# Fitting a minibinder to a YdhG-like protein

A phenylalanine in a surface loop is the landmark of this site, on a YdhG-like domain-containing protein from Haloferacales. Our 65-residue minibinder meets that ring with its N-terminal loop and its first two helices.

Target sequence: MTNSAYYDEELAGELRSAVAGVVTEWPGVAETETFGCPSFTADGTLFAVVATQGLALTQLPDDEKKAFAEAYPTESFAPGERRVDSWVVVPRDAAPDDVDGLVSFLRASYESARGE

Starting binder: PSAFDHMPVDDAIQAIYVFIEDANAKEIEELIRVVRRLLRRARSRRQRRELRRLLRRLRRLRRQQ

Structure prediction before any mutation:
């Protein structure tokens, strides 16, 4: 993966690898690239993005967004002046060393992307 | 086919505004193709108006390359 304005492999590569290790085992998941950022799709529908900012969950239902914000310091995906309001990001430095605490939220986004 | 093709149109519009800020020439060309596909999916006049505005901005950026 090459560096981009929103993704620096040196800074975010460990987070990318940890997330990939969890979600690529799930049915229908593919890792791709969304303008330089590692991205994960479920049957073609985006559910997670890894950027230098952190891990963005792009399909969380509203109740899960609330639970996520109670568990972690969260923010909107806003690597520049613009933002994606519906994408909730845990900052890279706030993500747990292992991803166990994030698995349920990753799964919630994934299941929502699949229509489950 | 891109990740934008399967997300809700409003999310795609916001995401394109984010990525347009630092898009290179190749990415501008891809975003133009994406916006044209989204115009076929858009159901509301607001969505179509935003997508046409995006398309004009992308075409200006392409000319500036």
């Amino acid at each position: 993966m090459t560096n981009s304005a929103y993704y620096d492999e040196e800074l975010a590569g460990e987070l990318r690898s940890a997330v990939a290790g969890v979600v690529t085992e799930w049915p229908g998941v593919a890792e791709t690239e969304t303008f330089g950022c590692p991205s994960f799709t479920a049957d073609g529908t985006l559910f997670a993005v890894v950027a230098t900012q952190g891990l963005a969950l792009t399909q969380l239902p509203d109740d899960e967004k609330k639970a996520f914000a109670e568990a972690y310091p969260t923010e909107s995906f806003a690597p520049g002046e613009r933002r994606v309001d519906s994408w909730v990001v845990v900052p890279r430095d706030a993500a747990p060393d292992d991803v166990d605490g994030l698995v349920s939220f990753l799964r919630a986004s994934y299941e929502s992307a699949r229509g489950e | 086919p891109s990740a934008f093709d399967h997300m809700p149109v409003d999310d795609a519009i916001q995401a394109i505004y984010v990525f347009i800020e630092d898009a290179n020439a190749k990415e501008i060309e891809e975003l133009i193709r994406v916006v044209r596909r989204l115009l076929r999916r858009a159901r509301s006049r607001r969505q179509r108006r935003e997508l046409r505005r995006l398309l004009r901005r992308l075409r200006r950026l392409r000319r500036q390359q």

The ring is target Phe35. Binder helix 1 also touches target Tyr6, Phe77 and much of the stretch from Pro79 to Trp87. Every structure and binding effect described here comes from prediction, with nothing measured. Each step makes one replacement in the binder and compares it with the running best.

## 1. His6Asn

With His6Asn, the predicted interface is better than that of the starting design. In the binder's N-terminal loop, histidine rests against target Gly44, whereas asparagine lies against target Thr45 and hydrogen-bonds to it. That polar contact may outweigh the loss of packing between binder Val18 and target Phe77. Asn6 is carried forward.

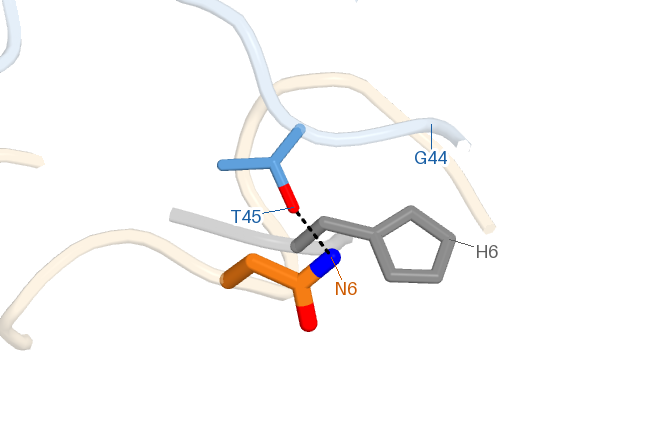
His6Asn, with the old side chain in gray, the new one in orange, and target Gly44 and Thr45 in blue. Each close-up shows one of several predicted models, with close polar atoms joined by dashes; only those that persist from model to model count as bonds in the text.

## 2. Phe19Ile

When Phe19Ile is applied, contact with the target is expected to weaken. From helix 1, the phenylalanine reaches target Tyr6, Thr34, Phe35, Phe77 and Trp87, while isoleucine keeps only Tyr6 and Phe35. A short, branched side chain apparently cannot span this aromatic patch, so Phe19 stays.

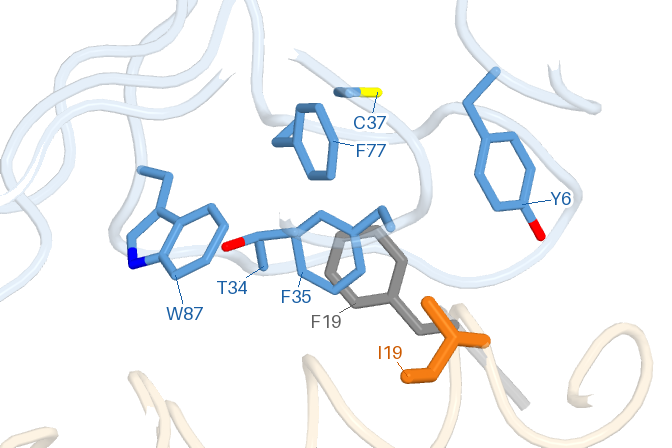
Phe19Ile among target Tyr6, Thr34, Phe35, Phe77 and Trp87.

## 3. Gln14Met

With Gln14Met, predicted affinity falls sharply. This helix 1 glutamine lies against target Val84 and Asp85, hydrogen-bonding to both the backbone and the side chain of Asp85. Methionine has similar reach but no amide to make those bonds, which may be why the binder can no longer be placed reliably. Gln14 stays.

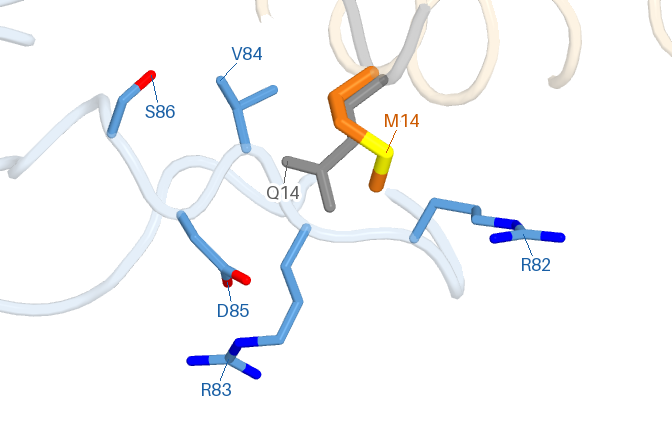
Gln14Met beside target Val84, Asp85 and Ser86.

## 4. Asp22Arg

The modelled interface for Asp22Arg improves on that of the running best. Aspartate, on helix 1, touches target Ala5 and hydrogen-bonds to its backbone. Arginine gives up the bond but lies against both Ala5 and Tyr6. Binder Val18 also regains target Phe77, and binder Glu30 reaches target Phe35. The broader packing plausibly pays for the lost bond, and Arg22 is kept.

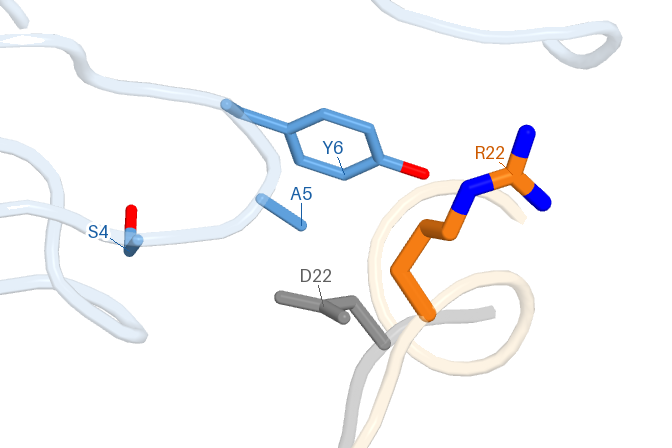
Asp22Arg beside target Ser4, Ala5 and Tyr6.

## 5. Phe4Leu

Once Phe4Leu is made, binding is predicted to strengthen. The binder's loop phenylalanine touches target Thr34 and Phe35, and leucine retains only Phe35. Binder Val18 also stops packing against target Tyr6. Since the visible changes are losses, the contacts do not explain the gain. Leu4 is carried forward.

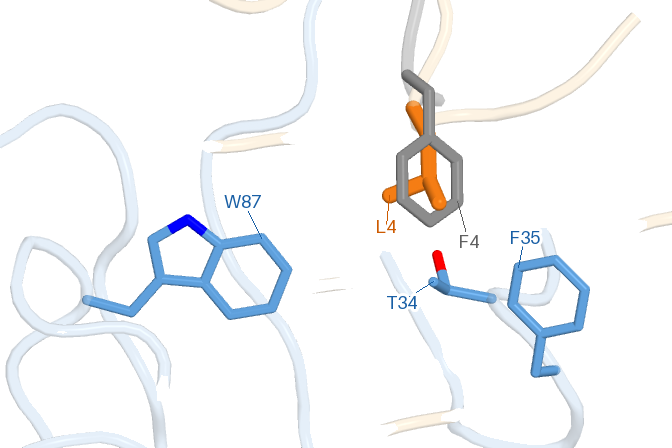
Phe4Leu with target Thr34, Phe35 and Trp87.

## 6. Tyr17Gln

With Tyr17Gln, predicted affinity stays about where it is. The helix 1 tyrosine leans on target Arg82, which glutamine only grazes. Meanwhile, binder Arg57 no longer sits close to the like charge of Arg82. The two effects might cancel, or both might be minor. The running best keeps Tyr17.

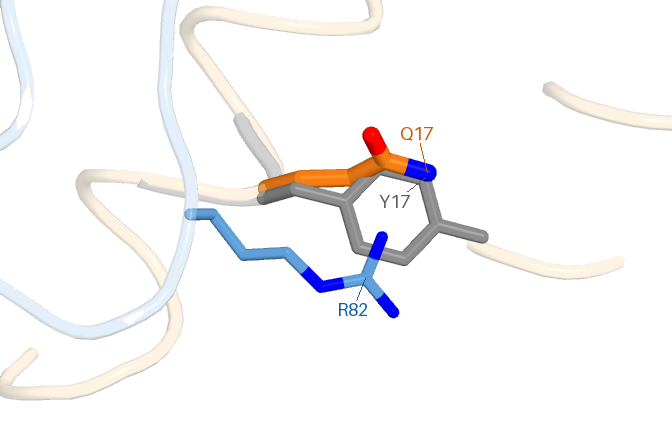
Tyr17Gln next to target Arg82.

## 7. Asp11Glu

The computed interface for Asp11Glu is worse than that of the running best. Aspartate on helix 1 hydrogen-bonds to target Ser86. Glutamate, one methylene longer, bonds to target Trp87 instead, and binder Met7 loses its packing against that ring. The charge is unchanged, so reach is the likely problem. Asp11 stays.

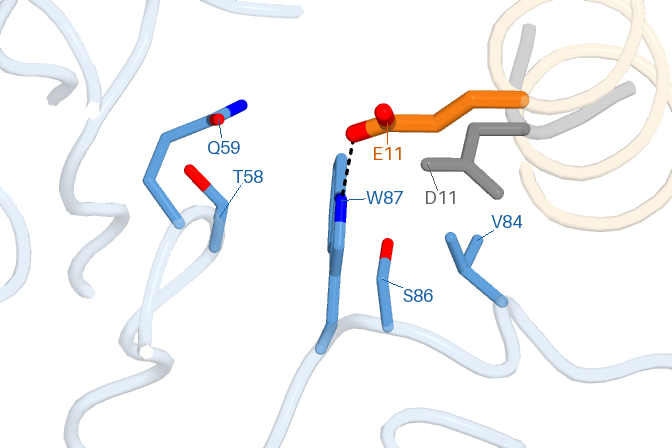
Asp11Glu near target Val84, Ser86 and Trp87.

## 8. Ala3Pro

When Ala3Pro is applied, contact with the target is expected to strengthen. Alanine touches target Leu46, and the proline ring keeps that contact while adding target Thr34. Proline also restricts the backbone, which may help hold the binder's N-terminal loop in a suitable shape. Pro3 joins the running best.

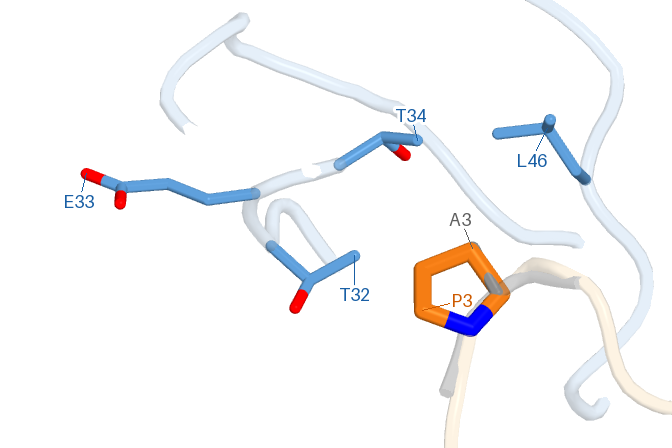
Ala3Pro with target Thr32, Glu33, Thr34 and Leu46.

## 9. Leu31Ala

With Leu31Ala, modelled affinity decreases. Both side chains touch target Phe35 from helix 2, but alanine offers much less nonpolar surface. The neighbours shift too: binder Leu4 trades target Phe35 for Thr34, which binder Pro3 loses. Poorer cover for the ring is a reasonable explanation, and Leu31 stays.

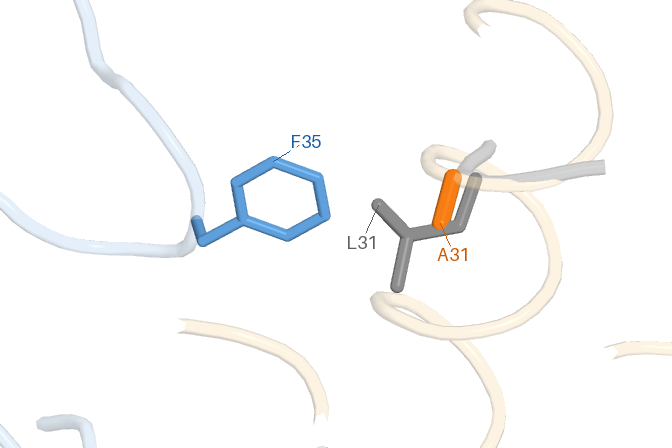
Leu31Ala beside target Phe35.

## 10. Glu21Asn

The predicted interface for Glu21Asn is far worse than that of the running best. This helix 1 glutamate lies against target Gly80 and Glu81 and hydrogen-bonds to the Glu81 backbone, despite the like charge. Asparagine would remove that repulsion, yet no dependable complex emerges. It may be too short to make the backbone bond. Glu21 stays.

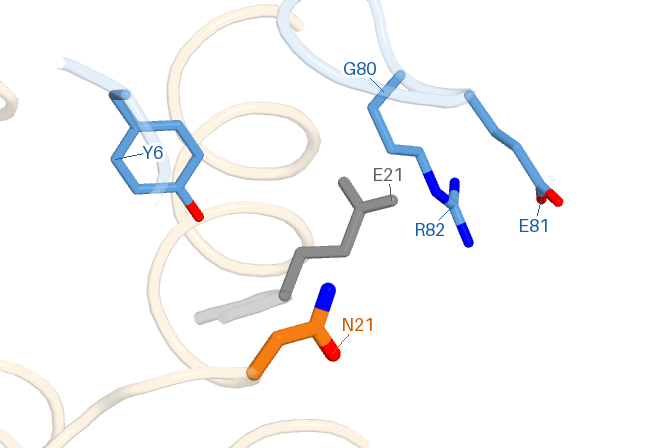
Glu21Asn near target Tyr6, Gly80, Glu81 and Arg82.

## 11. Glu30Ala

After Glu30Ala, binding is expected to remain much the same. Glutamate and alanine both touch target Phe35 from helix 2, which suggests that the contact needs only the base of the side chain and owes little to the carboxylate. The running best retains Glu30.

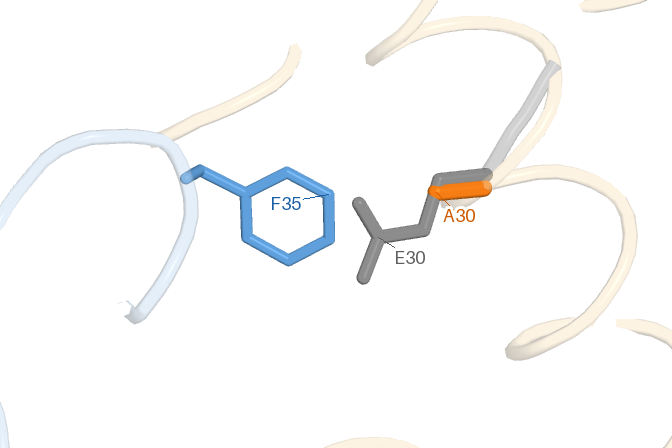
Glu30Ala beside target Phe35.

## 12. Val18Tyr

With Val18Tyr, computed affinity drops steeply. The helix 1 valine nestles among target Phe77, Pro79, Arg82 and Arg83, while its backbone hydrogen-bonds to target Tyr6. The tyrosine variant has no trustworthy placement to inspect, but its ring is probably too bulky for this space. Val18 stays.

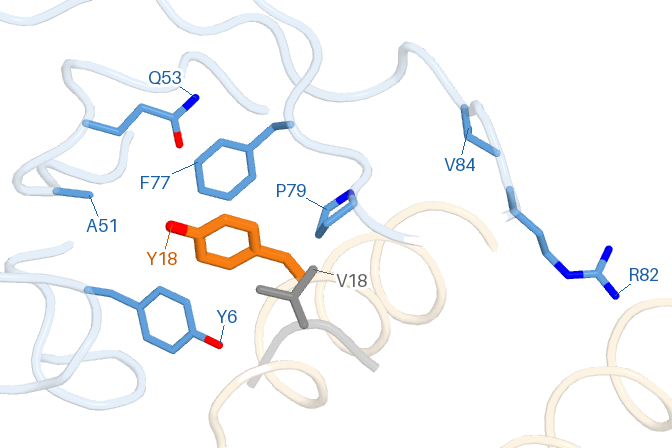
Val18Tyr among target Tyr6, Phe77, Pro79 and Arg82.

## 13. Asn6Gln

The modelled interface for Asn6Gln falls far below that of the running best. At this stage, the loop asparagine hydrogen-bonds to the backbone of target Gly44 and rests against Thr45. Glutamine exchanges these for a hydrogen bond to Thr45, while binder Glu21 gains contact with target Arg82. The extra length may spoil a close fit, though the contacts hardly account for so large a loss. Asn6 stays.

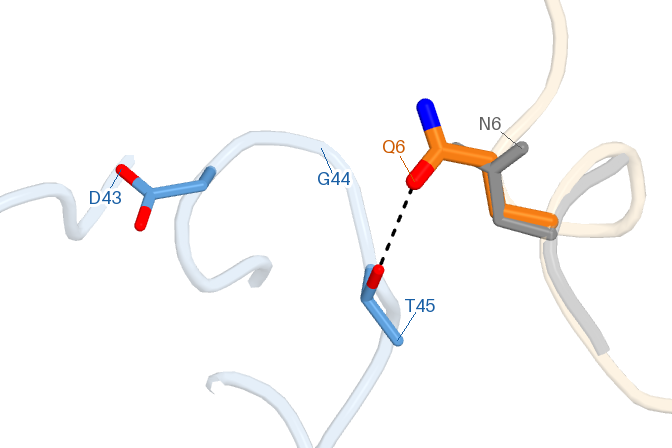
Asn6Gln beside target Asp43, Gly44 and Thr45.

## 14. Pro3Ile

When Pro3Ile is applied, binding is predicted to weaken greatly. Proline sits against target Thr34 and Leu46, whereas isoleucine leaves the binder's position uncertain. Nonpolar character alone seems insufficient here, and the loop may depend on proline's compact shape or backbone constraint. Pro3 stays.

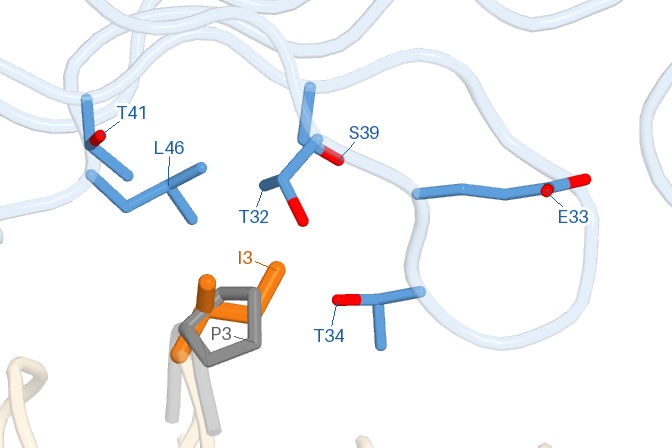
Pro3Ile with target Thr32, Thr34, Thr41 and Leu46.

## 15. Leu31Lys

With Leu31Lys, expected affinity decreases a great deal. Leucine covers target Phe35 from helix 2, but lysine finds no lasting partner on the target. Binder Leu4 also loses Phe35, and the N-terminal loop shifts its contacts toward target Thr41, Thr45 and Leu46. A charged side chain probably disrupts the nonpolar cluster around the ring. Leu31 stays.

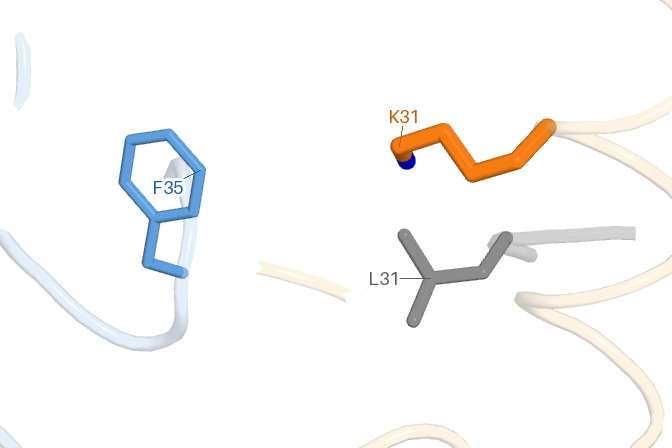
Leu31Lys and target Phe35.

## 16. Asp11Asn

The computed interface for Asp11Asn is much worse than that of the running best. Aspartate hydrogen-bonds to target Ser86, and the similarly sized asparagine yields no convincing bound arrangement. Taken with the glutamate result, this suggests that the position needs both a short reach and a carboxylate. Asp11 stays.

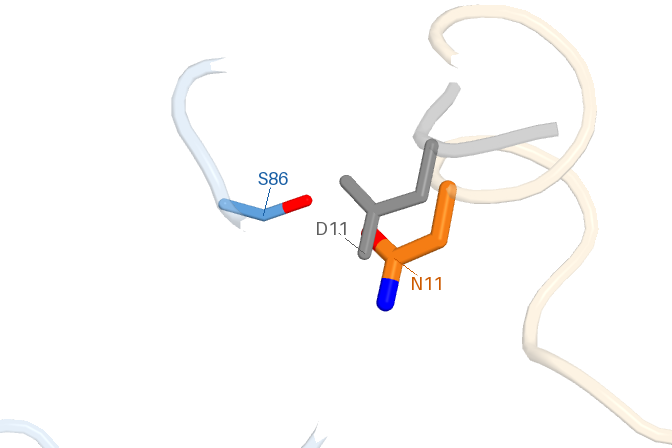
Asp11Asn next to target Ser86.

## 17. Leu31Phe

After Leu31Phe, contact with the target is expected to weaken. The new ring touches target Phe35 as leucine does, but binder Val18 loses target Phe77 and binder Phe19 loses target Thr34. The N-terminal loop again shifts toward target Thr41, Thr45 and Leu46. The added bulk seems to unsettle helix 1, and Leu31 stays.

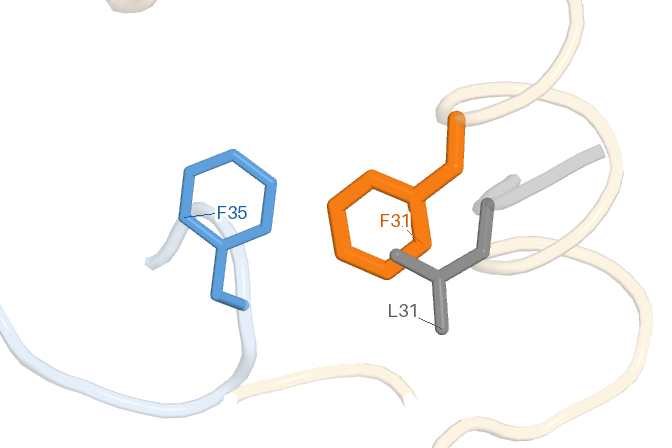
Leu31Phe beside target Phe35.

## 18. Asp11Glu in the presence of Pro3

With Asp11Glu repeated on the design carrying Pro3, predicted affinity decreases again. The hydrogen bond moves from target Ser86 to Trp87, and binder Met7 loses Trp87 as before. Binder Pro3 also loses target Thr34. The repetition supports the idea that glutamate overreaches, so Asp11 stays.

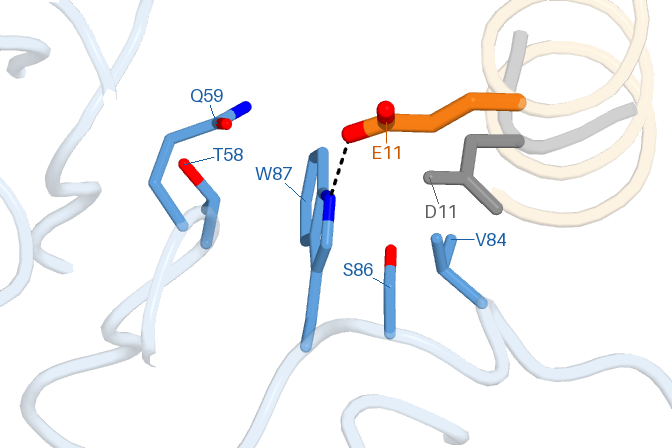
Asp11Glu with target Thr58, Gln59, Ser86 and Trp87.

## 19. Gln14Gly

The predicted interface for Gln14Gly is far poorer than that of the running best. Glycine removes the side chain that engages target Val84 and Asp85, and the complex cannot be modelled with confidence. Glycine may also loosen helix 1, but helix-friendly methionine fares badly too, so the missing amide is the likelier common cause. Gln14 stays.

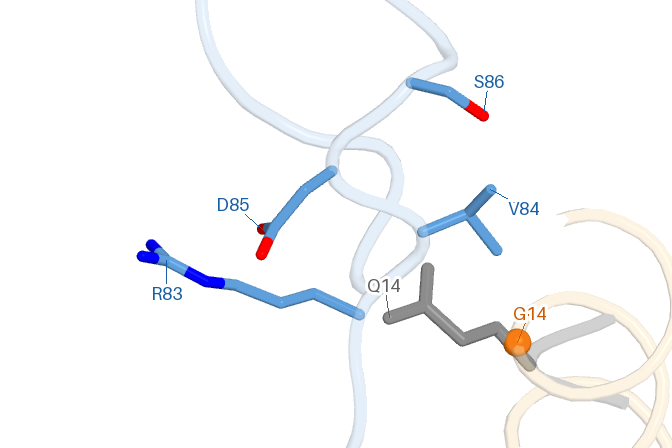
Gln14Gly beside target Arg83, Val84, Asp85 and Ser86.

## What this target wants from a binder

The best design carries Ala3Pro/Phe4Leu/His6Asn/Asp22Arg. Its interface is modelled with confidence and predicted to be far better than that of the start.

Final binder: PSPLDNMPVDDAIQAIYVFIERANAKEIEELIRVVRRLLRRARSRRQRRELRRLLRRLRRLRRQQ

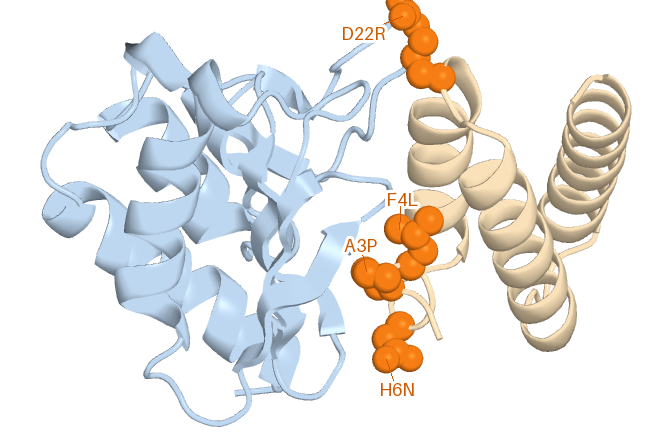
The whole final complex, with the target in pale blue, the binder in pale orange and the side chains of Ala3Pro/Phe4Leu/His6Asn/Asp22Arg as orange spheres.

The predictions favor a helix 1 with an aromatic ring at position 19 for the target's aromatic patch and a compact valine at 18. Around these, binder Asp11 hydrogen-bonds to target Ser86, binder Gln14 to target Asp85, and binder Glu21 to the backbone of target Glu81. On helix 2, leucine at 31 suits target Phe35 better than the smaller, larger or charged alternatives tried.

The predicted gains lie around this core: proline at binder position 3, leucine at 4, the short amide of asparagine at 6, and arginine at 22 to reach target Ala5 and Tyr6. Binder positions 17 and 30 each tolerate the one replacement tried.

The models argue against bulk at binder position 18, isoleucine at 3 or 19, lysine at 31 and loss of the amide at 14. They also disfavor seemingly mild polar replacements at 6, 11 and 21, where side-chain length or charge appears closely matched to the target.